Engineer: The binder covers a largely helical surface, with basic side chains beside a hydrophobic patch, on a helix-turn-helix DNA binding domain protein.

The target sequence is: MSNMIELDYDIMTKMVRDVARSVSSSFPQYVTSEDTEGHLWVWVYEKKSQIQKAVEDGPQWEAKIASTLRKVASDYCAREKAAVEGYSVEDLYRYTIPKIKSLLPDIFEYQDWQSFGLKGDGQPSSKPQANQTGDRIAELVDIRAAVKALPEETKELLYLLHVYNYTAENLAEYFDISLEAAKKRMQRAYGAVQRSLGRRDPGAEPSPADRRTVRSNAAWRASQGAQYEG

The starting 85-residue minibinder is: MKEKIREVIEKIEEAETLEEVEELIDEFPDKYADKNEKLEEVGDELDMAMDAQNNNYRIGGQPEEKAAEQLKKAARQLLEMVLNS

The two are predicted to dock like this:
């Protein structure tokens, strides 16, 4: 019992430091390991009872808490990068997920539909393309190329979603997977399209230290707000 | 059930891309969570691990191979805890 309490604090110190170093290294020039560590300690302090409960529930607590800390650190570092760049996290990409979703119905051809062996005889939404502006036509070309590079199952999933208006529940049944698995595959499919289309991050680099100082205060206030939400 | 968990851990270790690891993690726990209480309990932590590595890769500058490696490590640790429960 006393060893668990002592190990908890020693383990937490090592865990917080290791997570902060590991995650912040993915965001060079935007955050420091020290700032990330500080953010994690605020979370640990605010969630002490949740951590203690995890320790009491059994030996799995280290991996469970580490996964949460990595998520917390990753969210923090991503927000700091977006703040330095002057954008939201979604704005760091050339195409937002909502924009991709709006274009997807218009990229599927009859040939793509036939290749998936879908149950019904559906029509792609490609007809509106004949009346599109030059900017939108270029966007559809981009999205079509990105989708074409995806695995066949992922293309089929997107087709079902945006041509046949399948729900996540319909996808779960169609692919014989859980509802949560279907939702995750949907999110990953959109992410894959977005990644293929590239990042907006042009290489212009404002001073991260100046913006980070301001945003570190904002991150501190957000952490305090979570503490007082109950 | 434990044999299926061991098989999935082996497949995760063999995966090469972040997407492959995520697909294995997503399909396996959801398929068996209602048959294993401990697997259900670590599901949120598995999801958080996937979200973190996607952020590090998609938004940060982490190479995909490194993000996949980190996700494999986290998933292995979580799934091994289920095996030992």

Where do they meet?

Analyst: Mostly along binder helix 3. Its I59 rests against target F27, A78, V89 and L92, while its N55 hydrogen-bonds to target S74 and D75. On binder helix 4, L78 and M81 cover target A63 and K64. All structures and outcomes here are computed predictions, not laboratory measurements.

Engineer: Each trial is compared with the baseline, the best design so far. Is E19D+L78D better, worse or a tie?

Analyst: A predicted tie, so the baseline stays. On binder helix 2, E19 has no stable partner, whereas D19 forms a salt bridge with target R199. Binder position 78 trades packing on target A63 and K64 for a salt bridge with K71. The binder shifts and its E45 and D51 lose packing, which may offset the new charge pairs.

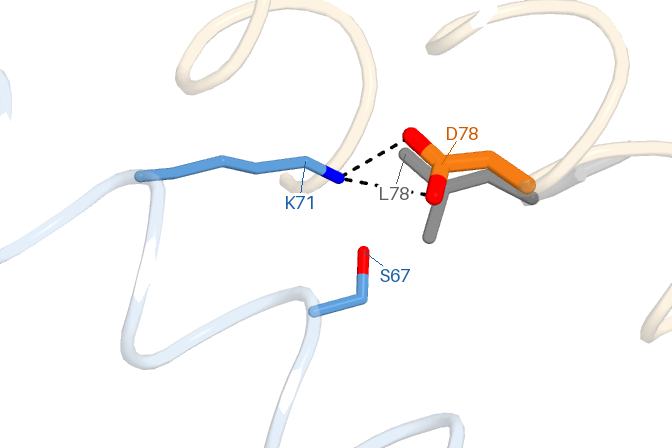
L78D near target S67 and K71, with the old binder laid onto the new pose, the old side chain gray, the new one orange and target residues blue. In every panel, a dashed line is a polar contact in that particular model; the discussion ignores those that don't recur across predictions.

Engineer: Were the binder to carry I59Q, how would it fare?

Analyst: Likely far worse than the baseline. Binder I59 covers the hydrophobic patch, and its backbone hydrogen-bonds to target K81. With glutamine, the binder cannot be placed reliably. A polar amide probably suits that greasy surface poorly.

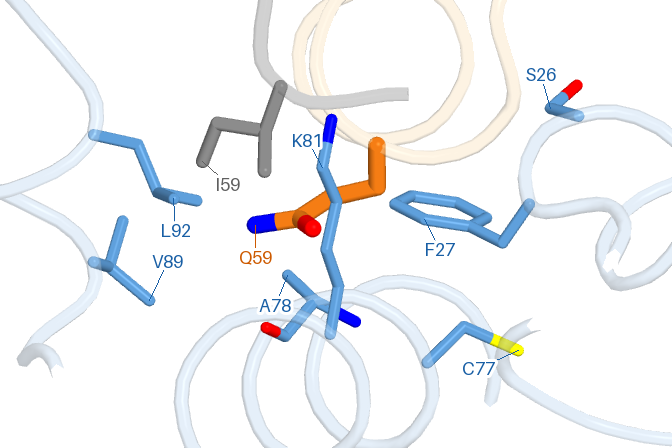
I59Q laid onto the earlier pose, near target F27, A78, V89 and L92.

Engineer: How does D26Q+D47W alter the interaction?

Analyst: It leaves the predicted interaction about the same, and neither mutation is kept. Position 26, on binder helix 2, only grazes the target either way. On helix 3, D47 has no lasting contact, while W47 lies against target R188, A192 and R195. The pose moves and binder G61 loses its backbone hydrogen bond with target S26, so the added packing comes with losses elsewhere.

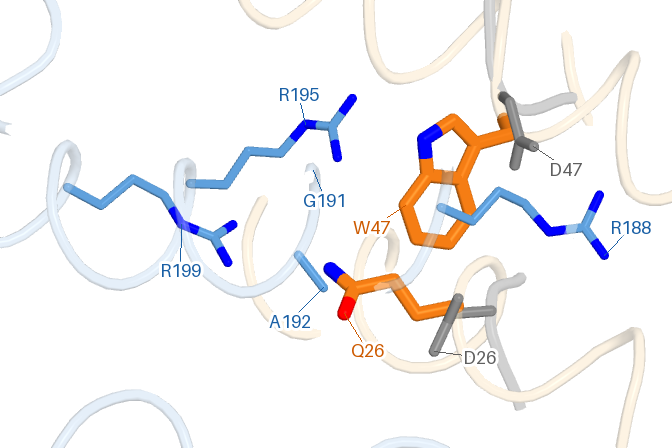
D26Q+D47W near target R188, A192, R195 and R199, with the old binder laid onto the new pose.

Engineer: Would you expect E45W to destabilise the complex?

Analyst: Yes, it is likely destabilised. E45, on binder helix 3, lies against target K64 and S67, and the variant has no dependable pose. Tryptophan may be too bulky there, and it removes a negative charge beside a lysine.

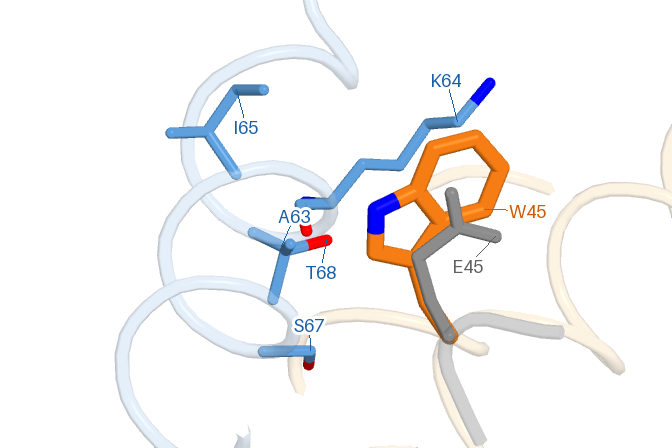
E45W laid onto the earlier pose, near target K64 and S67.

Engineer: Better, worse or a tie for G60Q?

Analyst: Far worse, by prediction. G60 ends binder helix 3, just brushing target S26 and F27. The variant's placement is uncertain, so contacts cannot settle the cause, but this spot may need glycine's small size or backbone freedom.

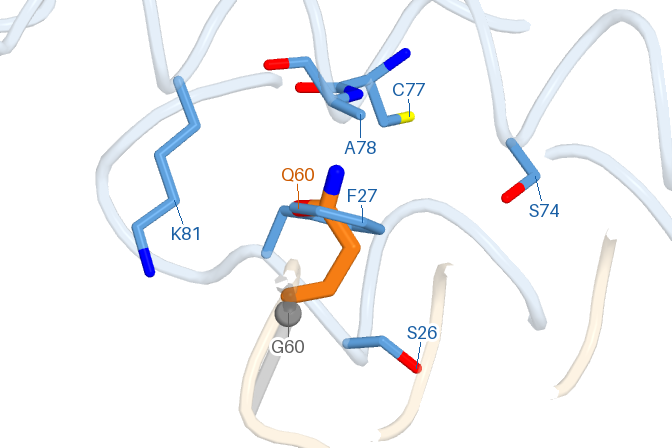
G60Q laid onto the earlier pose, near target S26 and F27.

Engineer: How would a binder carrying D30Y+N56L fare?

Analyst: Likely better, and it becomes the baseline. On binder helix 2, D30 has no consistent partner, but Y30 nestles against target E153, T154, L157 and R185 and hydrogen-bonds to the R185 backbone. On helix 3, L56 gives up asparagine's hydrogen bond to target S74, keeps touching S26 and adds V23 and F27. Both mutations plausibly bury more nonpolar surface, though neither can be credited alone.

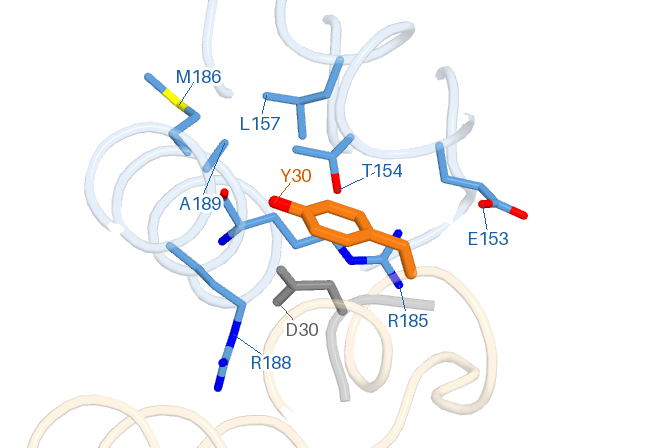
D30Y near target E153, T154, L157 and R185, with the old binder laid onto the new pose.

Engineer: What does A52D+M81L do to the interaction?

Analyst: The predicted interaction is greatly diminished. On binder helix 3, D52 keeps alanine's packing against target R70, adding a salt bridge to it and a hydrogen bond to S74. On helix 4, L81 scarcely reaches methionine's partner, target Q60. The pose shifts, and binder L78 leaves target A63. Lost packing or the cost of burying a charge may outweigh the new bonds, but the two mutations cannot be separated.

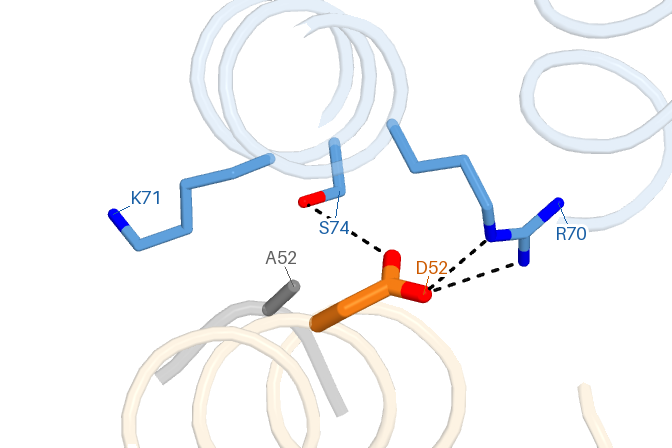
A52D near target R70, K71 and S74.

Engineer: Would I59E destabilise the complex?

Analyst: Yes, severe destabilisation is expected. Binder I59 sits against target F27, A78 and L92, and glutamate yields no trustworthy pose. As with glutamine, a polar group probably cannot replace that hydrophobic fit.

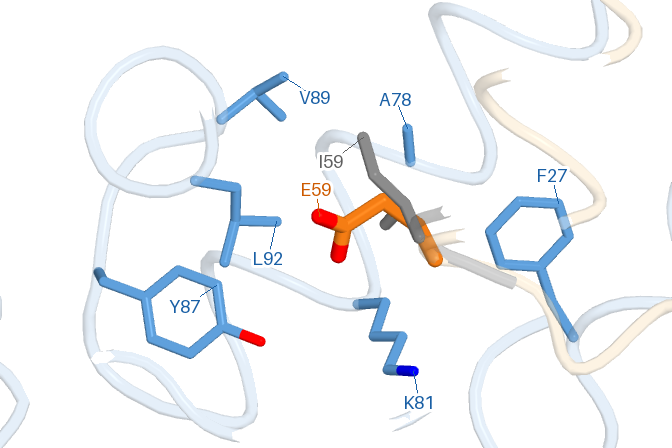
I59E laid onto the earlier pose, near target F27, A78 and L92.

Engineer: How would you tag E23N: better, worse or tie?

Analyst: Far better in the prediction, so it joins the baseline. On binder helix 2, E23 has no persistent contact, whereas N23 rests on target P151. The binder repositions, and its E19 gains packing and a hydrogen bond with target S196. A shorter, neutral side chain may let the helix settle more favorably, although these contacts only partly explain so large a gain.

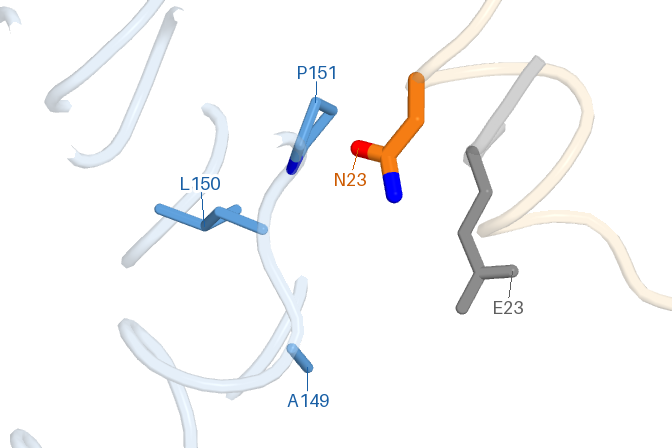
E23N near target A149, L150 and P151.

Engineer: Were the binder to carry I59Y, how would it compare?

Analyst: Likely far worse than the baseline. Binder Y59 keeps target F27, L92 and the bond to K81, and adds a hydrogen bond to the L92 backbone. However, it loses isoleucine's packing against target A78, V89 and Y93. Together with glutamine and glutamate, this suggests the patch needs both a compact shape and nonpolar character.

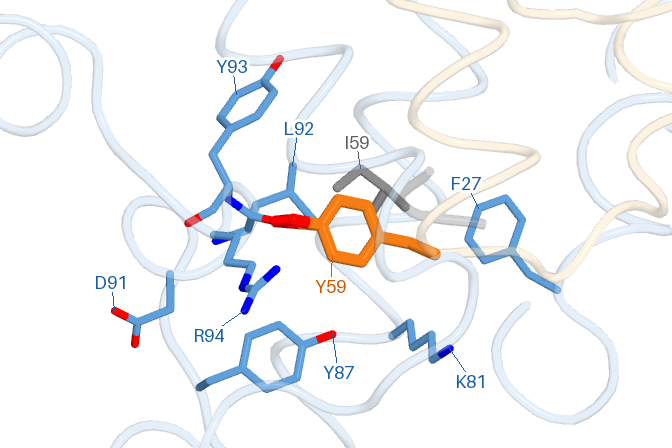
I59Y near target F27, K81, L92 and Y93.

Engineer: How does N55I change the interaction?

Analyst: It is predicted to be sharply diminished. N55, on binder helix 3, hydrogen-bonds to target S74 and D75 and touches A78. With isoleucine, no clear pose emerges. Its side chain cannot make those bonds, which probably accounts for the drop.

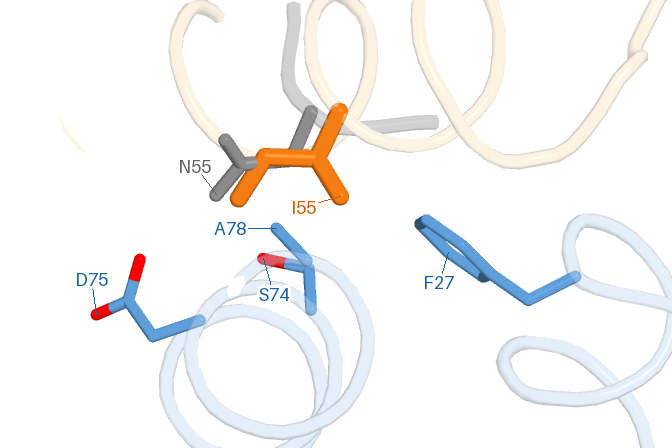
N55I laid onto the earlier pose, near target S74, D75 and A78.

Engineer: Do you expect K31N+D51Y to destabilise the complex?

Analyst: Yes, it is likely less stable. K31, on binder helix 2, forms a salt bridge with target E153, which N31 hardly reaches. On helix 3, position 51 leans on target K71 as either aspartate or tyrosine. Binder E19 and D34 also lose hydrogen bonds. The missing charge pair is a plausible cause, but either mutation could be responsible.

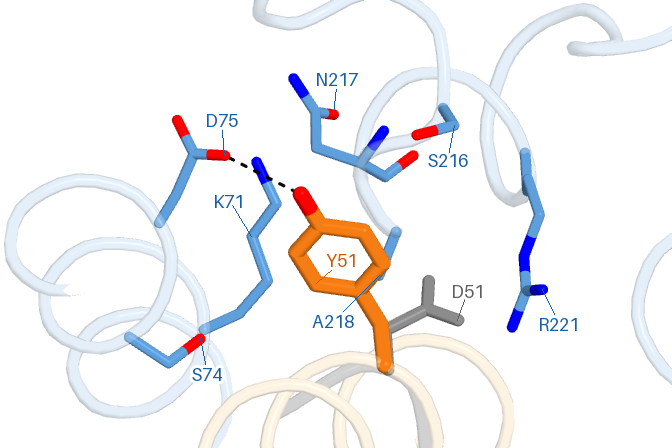
D51Y near target K71, S74 and D75.

Engineer: Is G60V better, worse or a tie?

Analyst: Predicted to be far worse. Binder G60 skims target S26, F27, K81 and R199, and valine leaves the pose unresolved. Since polar glutamine and nonpolar valine both fare badly, space or backbone geometry seems more important than polarity.

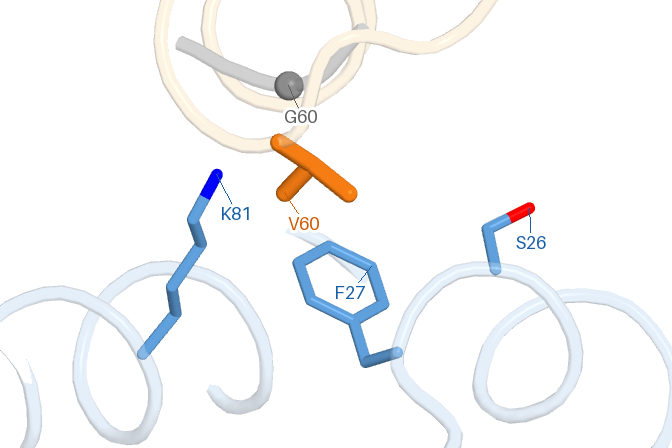
G60V near target S26, F27 and K81.

Engineer: How would the binder fare with G43Q+G60M?

Analyst: Likely far worse. Position 43, on binder helix 3, only brushes target R188 before and after. Binder M60 goes beyond glycine's light touch to press against target F27, Y30, C77 and K81, but the pose shifts and binder E19 loses target S196. Making room for methionine may displace the binder, consistent with the other replacements there, though G43Q could contribute.

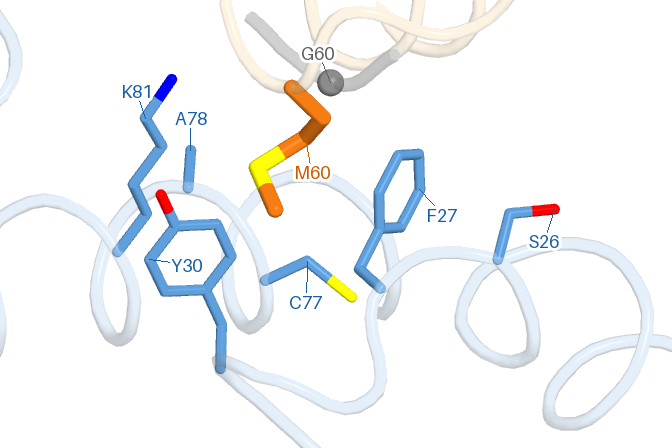
G60M near target F27, Y30, C77 and K81.

Engineer: How does P29L alter the interaction?

Analyst: The predicted interaction is enhanced, and the mutation is kept. On binder helix 2, P29 makes only glancing contact with target R188, while L29 packs against it. The pose adjusts: binder E19 trades target S196 for a salt bridge with R199, which binder L18 also meets. Leucine may cover arginine's hydrocarbon stem better, and it generally suits a helix better than proline.

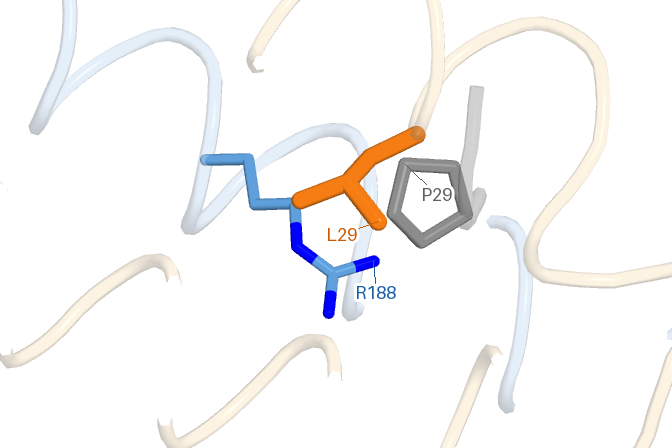
P29L near target R188.

Engineer: Which design ranks highest overall?

Analyst: The one carrying E23N+P29L+D30Y+N56L, predicted to be far better than the start, with a confidently modelled interface.

Its sequence is: MKEKIREVIEKIEEAETLEEVENLIDEFLYKYADKNEKLEEVGDELDMAMDAQNNLYRIGGQPEEKAAEQLKKAARQLLEMVLNS

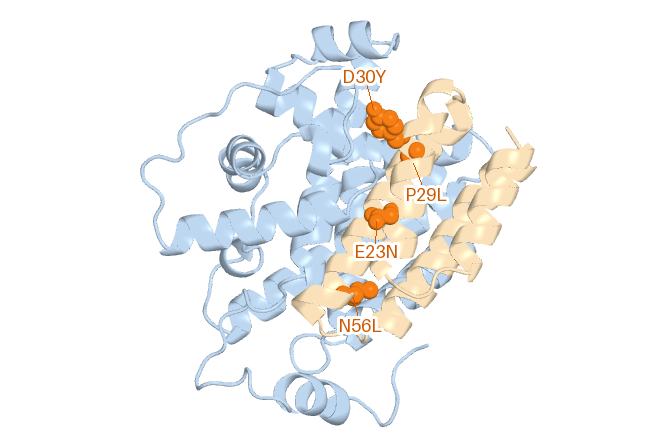
The whole final complex, with the target pale blue, the binder pale orange and side chains that differ from the start as orange spheres.

Engineer: What does this target want from a binder?

Analyst: On binder helix 3, the predictions favor a compact hydrophobic isoleucine at 59, a hydrogen-bonding asparagine at 55 and glycine at 60. On helix 2, they favor a small neutral amide at 23, beside target P151, and leucine at 29, against target R188. Binder Y30 and L56 are favored as a pair. Around these, the best design matches binder E19, E22, D26 and D47 with target arginines, and binder K31 with target E153.

The predictions argue against polar, charged or aromatic replacements at binder position 59, a side chain at 60, isoleucine at 55 and tryptophan at 45. A52D+M81L and K31N+D51Y are disfavored as pairs. Judge any new salt bridge or packing contact together with what the rest of the interface gives up.